# Shaping a minibinder against the TrpR-like protein YerC/YecD

The target is the TrpR-like protein YerC/YecD from Eubacteriales.

Target sequence: MTNIRNESIDLLFNTIMDLSSVDEFYDFFTDVCTVKELQDMAQRLQIAIMLDKGISYQNITKETGVSAATIGRVSRCLNYGSGGYRSVIDRMKNKTDR

Starting binder: SEEFAKTAENMMNRVHELAKKAKTEEEKKMVEESFDSYEAILEYGDYYMKVGEGKIVKMIEEKLKEIINLPLEELRKKLFELLEEVKAQ

A model of the two together, with the target as the first chain:
Amino acid sequence: MTNIRNESIDLLFNTIMDLSSVDEFYDFFTDVCTVKELQDMAQRLQIAIMLDKGISYQNITKETGVSAATIGRVSRCLNYGSGGYRSVIDRMKNKTDR
Amino acid sequence: SEEFAKTAENMMNRVHELAKKAKTEEEKKMVEESFDSYEAILEYGDYYMKVGEGKIVKMIEEKLKEIINLPLEELRKKLFELLEEVKAQ
Repeated sequence: MTNIRNESIDLLFNTIMDLSSVDEFYDFFTDVCTVKELQDMAQRLQIAIMLDKGISYQNITKETGVSAATIGRVSRCLNYGSGGYRSVIDRMKNKTDR
Repeated sequence: SEEFAKTAENMMNRVHELAKKAKTEEEKKMVEESFDSYEAILEYGDYYMKVGEGKIVKMIEEKLKEIINLPLEELRKKLFELLEEVKAQ
């Protein structure tokens, strides 16, 4: 098992946890990431949501233009990974304002 | 491209089913190796599709369909062999 925890990564995550508004997230992540990196992260979350809804790879590629490899990688993480996607998606589904 | 996406989904579902049944550490290792080979095959398939190598993409689709129902140990081996063949293109 690969453990990626270290002081640098802890600092990053603790810094992110102190952000308190969408505007602060935009400012910080726009500085830290390229536009493409941020867009790719947002897209991977959207793919995970679509997979959880049972949307086929074919329809995901049609709607988003993403490759089968990207969908497969997200699917592996969603169903066999660390539980990060699952935890977030389950929280979304438990909210009543949708 | 539609057929490639469908084939990709079917194989992912197959490896996931085998992952649920894996009990021994050896079986779990074979599952991880199968995922690794399969993801790499998809990366090459996507690349060949982008550059217009439709014949190679069709070969990948056909070989994935041929091996999808193999038992875990054989599937792992065939996925690795396919990856090596695709890399040699």

Every structure and binding effect described here is computed, not measured.

## 1. Positions 36 and 43

The binder carrying D to L at position 36 and E to Y at position 43 is predicted to greatly underperform the starting design, our first template. In the template's second helix, D36 forms a salt bridge with target R76, while E43 pairs with target R73 and touches A69. The variant has no reliable binding pose. Removing acids opposite arginines is a plausible cause, though the two effects cannot be separated.

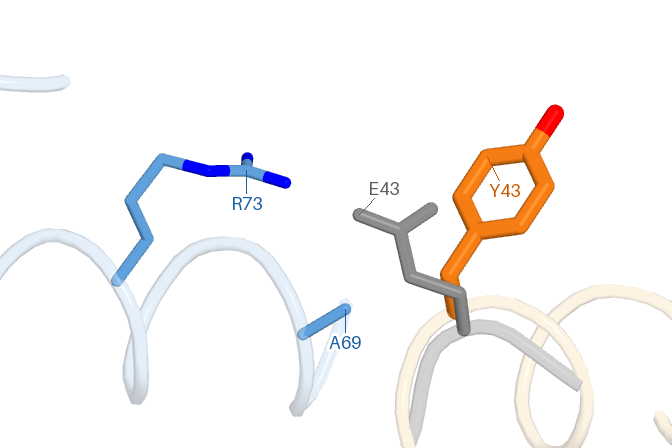
E to Y at position 43, with the old side chain gray, the new one orange, and target A69 and R73 blue. These views use one predicted model apiece and draw its polar contacts as dashes; the description keeps to bonds found in a majority of the models.

## 2. Positions 9 and 36

With E to S at position 9 and D to W at position 36, the binder is expected to associate far less readily than the template. E9, in the first helix, rests against target S56 and Y57 and hydrogen-bonds to the Y57 backbone. Serine may be too short to reach, and tryptophan cannot replace the charge facing target R76. No dependable complex emerges.

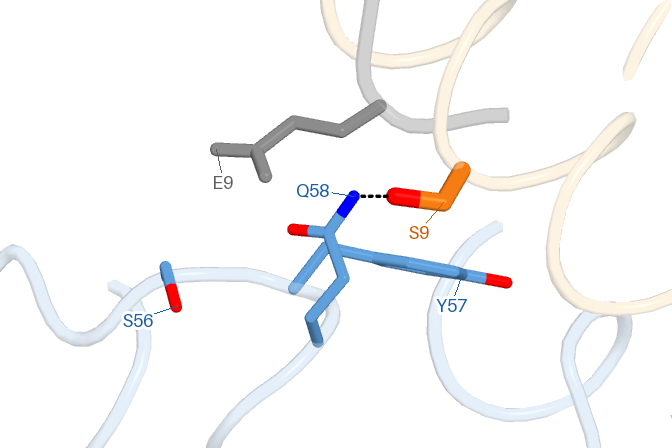
E to S at position 9, near target S56, Y57 and Q58.

## 3. Position 35

On this prediction, F to Y at position 35 would make binding much stronger. The ring still lies against target R76 and Y80, but now carries a hydroxyl. Elsewhere, binder H16 gains hydrogen bonds to target S75 and N79, while binder M12 leaves target Y57. The benefit may therefore be indirect, through better seating of the first helix. This variant becomes the template.

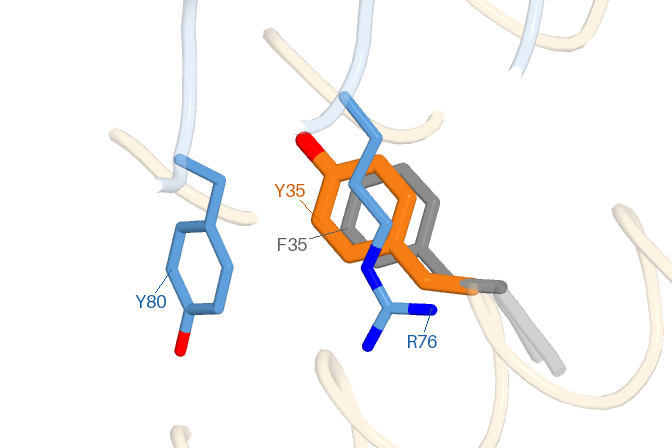
F to Y at position 35, beside target R76 and Y80.

## 4. Position 31

In the modelled complex, V to I at position 31 is roughly affinity-neutral. Both side chains touch target Y80, so the extra carbon apparently adds little. Binder D46 gains a hydrogen bond to the backbone of target A68, but the template keeps valine.

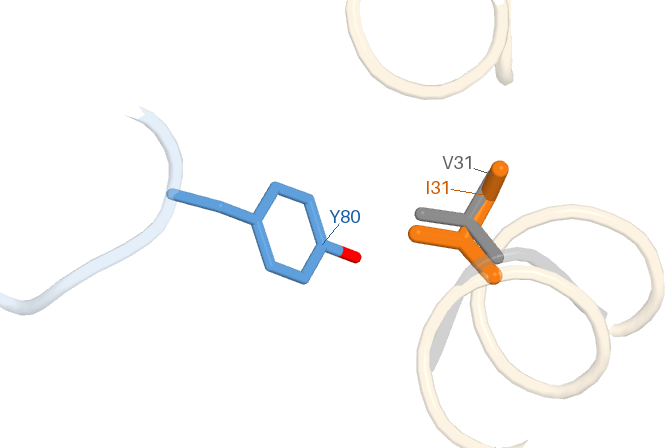
V to I at position 31, beside target Y80.

## 5. Position 39

For E to L at position 39, predicted binding is about steady. Glutamate lies along target R76 and forms a salt bridge with it, whereas leucine touches target G72, R73 and R76. Binder M12 also regains target Y57. Broader nonpolar contact seems to offset the lost charge pair, and the template stays unchanged.

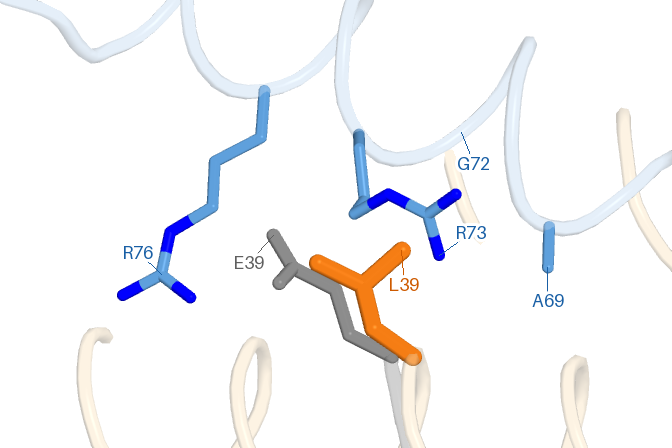
E to L at position 39, among target A69, G72, R73 and R76.

## 6. Positions 16 and 46

Here is the call for H to G at position 16 with D to K at position 46: predicted binding is sharply down. In the template, H16 hydrogen-bonds to target S75 and N79, and D46 to target S67 and the A69 backbone. Glycine has no side chain and can destabilize a helix, while lysine cannot accept hydrogen bonds as aspartate does. Either could explain why the variant finds no convincing pose, and neither is kept.

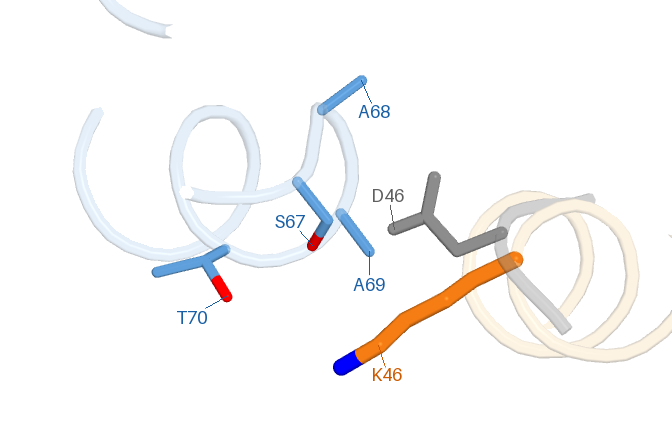
D to K at position 46, near target S67, A68, A69 and T70.

## 7. Position 9

The binder carrying E to I at position 9 is predicted to fall far short of the template. This change alone leaves its placement uncertain. Isoleucine's side chain cannot hydrogen-bond to the backbone of target Y57, which suggests that glutamate's polar tip is an important anchor.

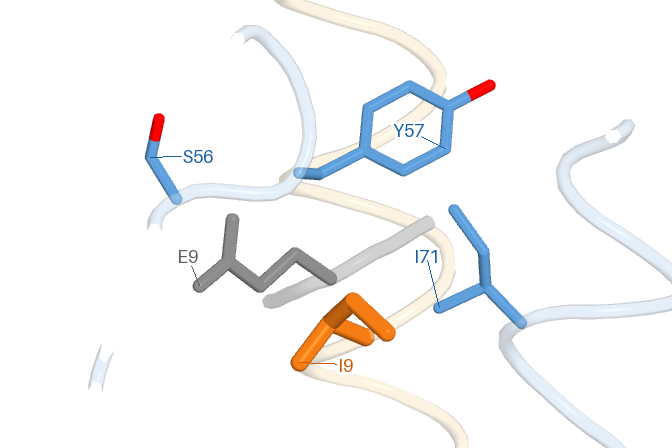
E to I at position 9, near target S56, Y57 and I71.

## 8. Positions 9 and 16

With E to Y at position 9 and H to R at position 16, the binder is expected to associate much less readily than the template. Both replacements can form hydrogen bonds, but their shapes may not reproduce the links from E9 to target Y57 and from H16 to target S75 and N79. There is no trustworthy pose to confirm this.

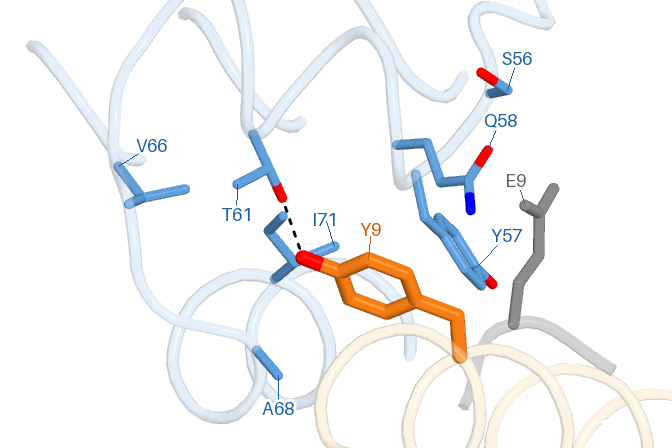
E to Y at position 9, with nearby target residues including S56, Y57 and Q58.

## 9. Positions 35 and 39

On this prediction, Y to V at position 35 with E to R at position 39 would make binding far weaker than the template's. Valine removes the ring that covers target R76 and Y80, and arginine puts a positive charge where an acid paired with R76. Lost packing and repulsion may both contribute, although the new contacts are unresolved.

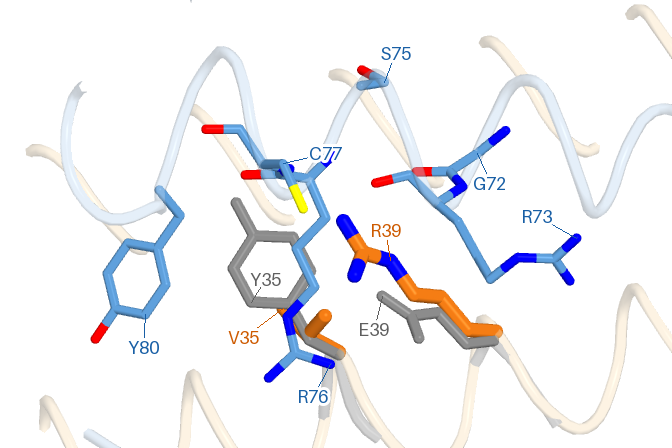
Y to V at position 35 and E to R at position 39, laid onto the template's pose near target G72, R73, R76 and Y80.

## 10. Positions 28 and 43

In the modelled complex, K to R at position 28 with E to R at position 43 is roughly affinity-neutral. Either residue at 28 only grazes target Y80. Position 43 loses its salt bridge to target R73 and now just brushes A69. Binder E39 picks up a bridge to R73 while easing off R76, which may compensate. Neither change is carried forward.

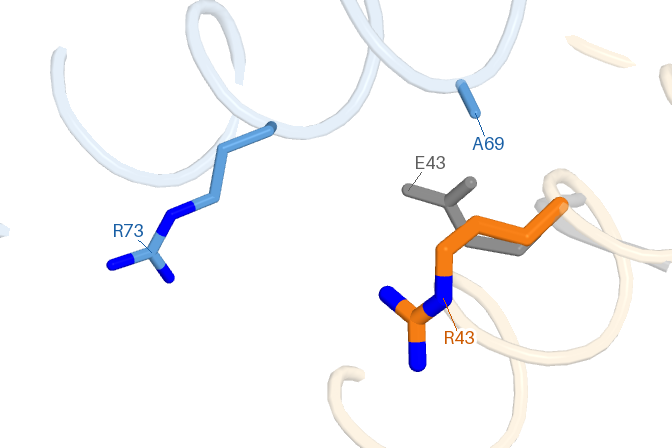
E to R at position 43, near target A69 and R73.

## 11. Position 32

For E to L at position 32, computed binding stays about level. E32 pairs with target R76 in the starting design, but in this template it simply leans on target Y80. Leucine does the same, so the charge seems dispensable. The template retains glutamate.

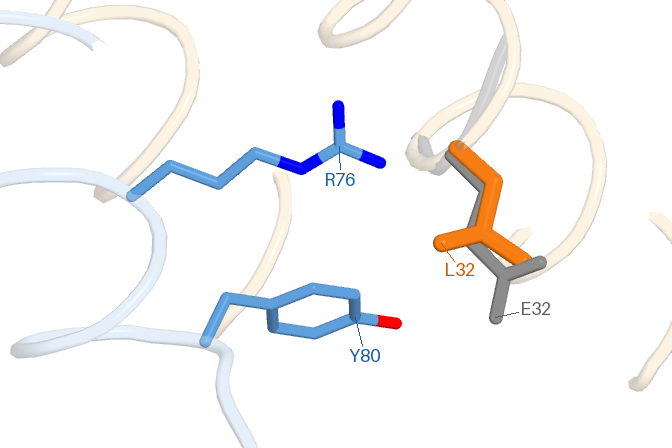
E to L at position 32, near target R76 and Y80.

## 12. Positions 9 and 42

The call for E to M at position 9 with L to Q at position 42 is that predicted binding drops far below the template's. Methionine lacks the carboxylate that engages the backbone of target Y57, and glutamine puts a polar group where leucine meets target A69. No clear pose results. Losing E9 could be enough, as variant 7 suggests, so the effect at 42 remains unknown.

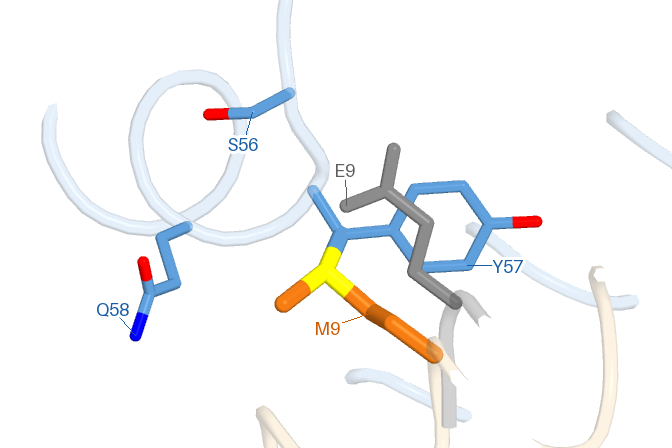
E to M at position 9, near target S56, Y57 and Q58.

## 13. Position 36

The binder carrying D to I at position 36 is predicted to underperform the template. The salt bridge to target R76 disappears, and isoleucine makes no lasting contact in return. Together with variants 1 and 2, this suggests that the position needs its acid.

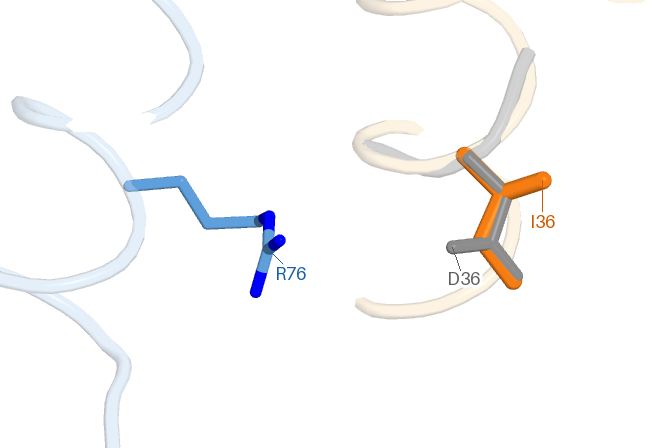
D to I at position 36, near target R76.

## 14. Positions 5 and 39

With A to L at position 5 and E to L at position 39, the binder is expected to associate more readily than the template. A5 touches only target Q58, whereas L5 also reaches T61 and A68. L39 again trades a salt bridge for contact with target G72, R73 and R76. Binder L42 and D46 engage target A68, while binder F4 leaves it.

Since the change at 39 is neutral alone, the longer reach at 5 is a plausible source of the gain, but it is not tested separately. Both changes enter the template.

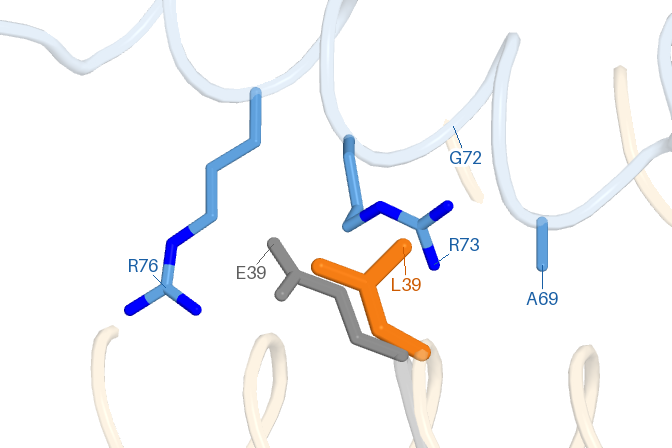
E to L at position 39, with target A69, G72, R73 and R76.

## 15. Position 31

On this prediction, V to I at position 31 would make binding little different from the new template's. As before, either side chain meets target Y80, so valine appears large enough and stays.

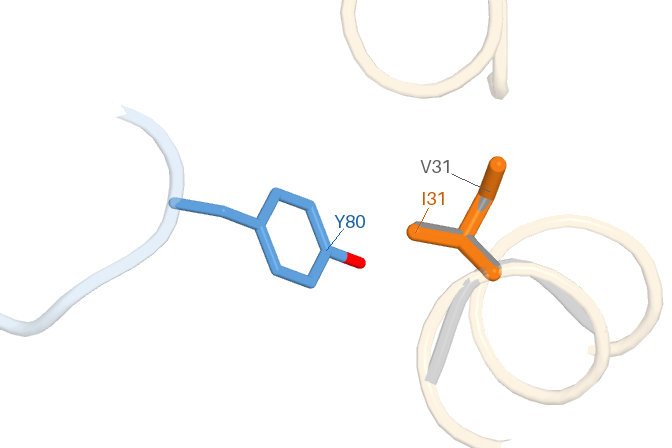
V to I at position 31, next to target Y80.

## 16. Positions 19 and 32

In the modelled complex, A to L at position 19 with E to L at position 32 greatly reduces affinity. Both positions still touch target Y80, but binder V31 no longer does. Binder D46 loses its bond to the target A68 backbone, while binder M12 gains target S75. Leucine at 32 is tolerated in variant 11, so bulk at 19, alone or combined with it, may crowd Y80. The template stands.

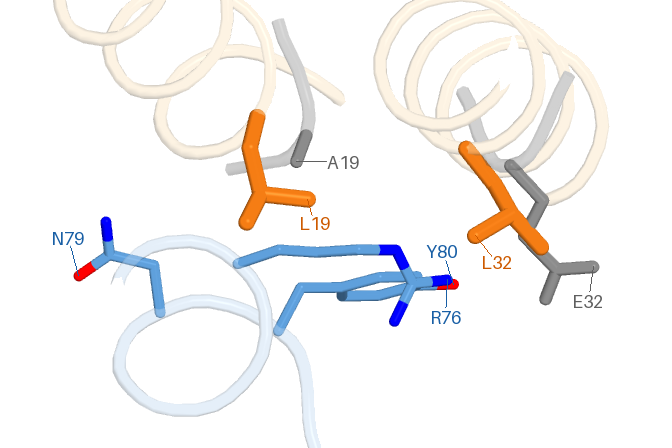
A to L at position 19 and E to L at position 32, near target R76, N79 and Y80.

## 17. Position 38

For Y to L at position 38, predicted binding is higher than the template's. Neither residue makes sustained contact with the target, so direct contacts do not explain the gain. Binder F4 regains target A68, and binder L5 and M12 reach target Y57. Meanwhile, binder A8, L39 and L42 lose target Y57, R76 and A68, respectively. The helices may settle differently around the smaller side chain. The change is kept.

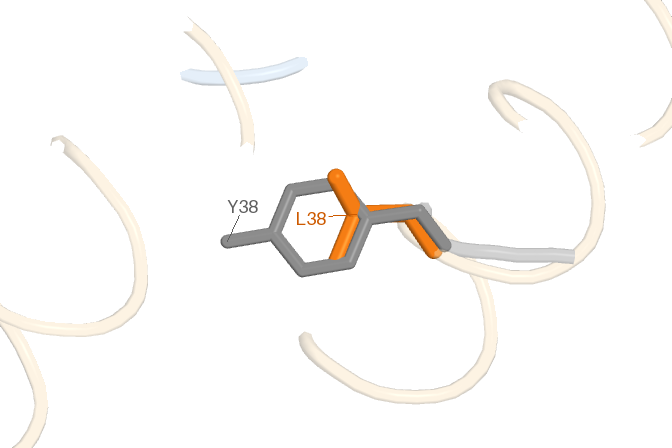
Y to L at position 38, with no target residue close enough to draw.

## What this target wants from a binder

The best design is variant 17, predicted to bind far better than the start. It carries A to L at position 5, F to Y at position 35, Y to L at position 38 and E to L at position 39.

Final binder: SEEFLKTAENMMNRVHELAKKAKTEEEKKMVEESYDSLLAILEYGDYYMKVGEGKIVKMIEEKLKEIINLPLEELRKKLFELLEEVKAQ

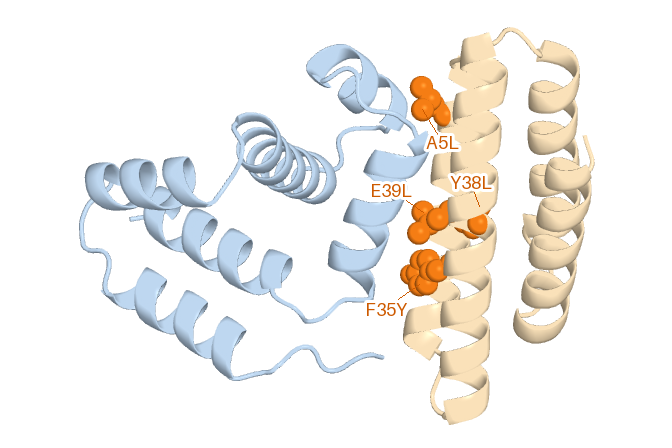
The whole final complex, with the target pale blue, the binder pale orange and the changed side chains as orange spheres.

The predictions favor keeping the binder's polar anchors. The clearest are glutamate at 9, for the backbone of target Y57, and aspartate at 36, for target R76. Histidine at 16, facing target S75 and N79, and aspartate at 46, facing target S67 to A69, also look valuable, though they are changed only in pairs.

Around these anchors, the predictions favor tyrosine at 35 against target R76 and Y80, and leucine at 38 away from direct contact. They also favor leucine at 5, reaching target Q58, T61 and A68, together with leucine at 39 over target G72 and R73. Positions 28, 31, 32 and 43 tolerate some substitution without benefit. The changes to avoid are replacing E9, making position 36 hydrophobic and, more tentatively, crowding target Y80 from position 19 or losing the ring at 35 while making 39 positive.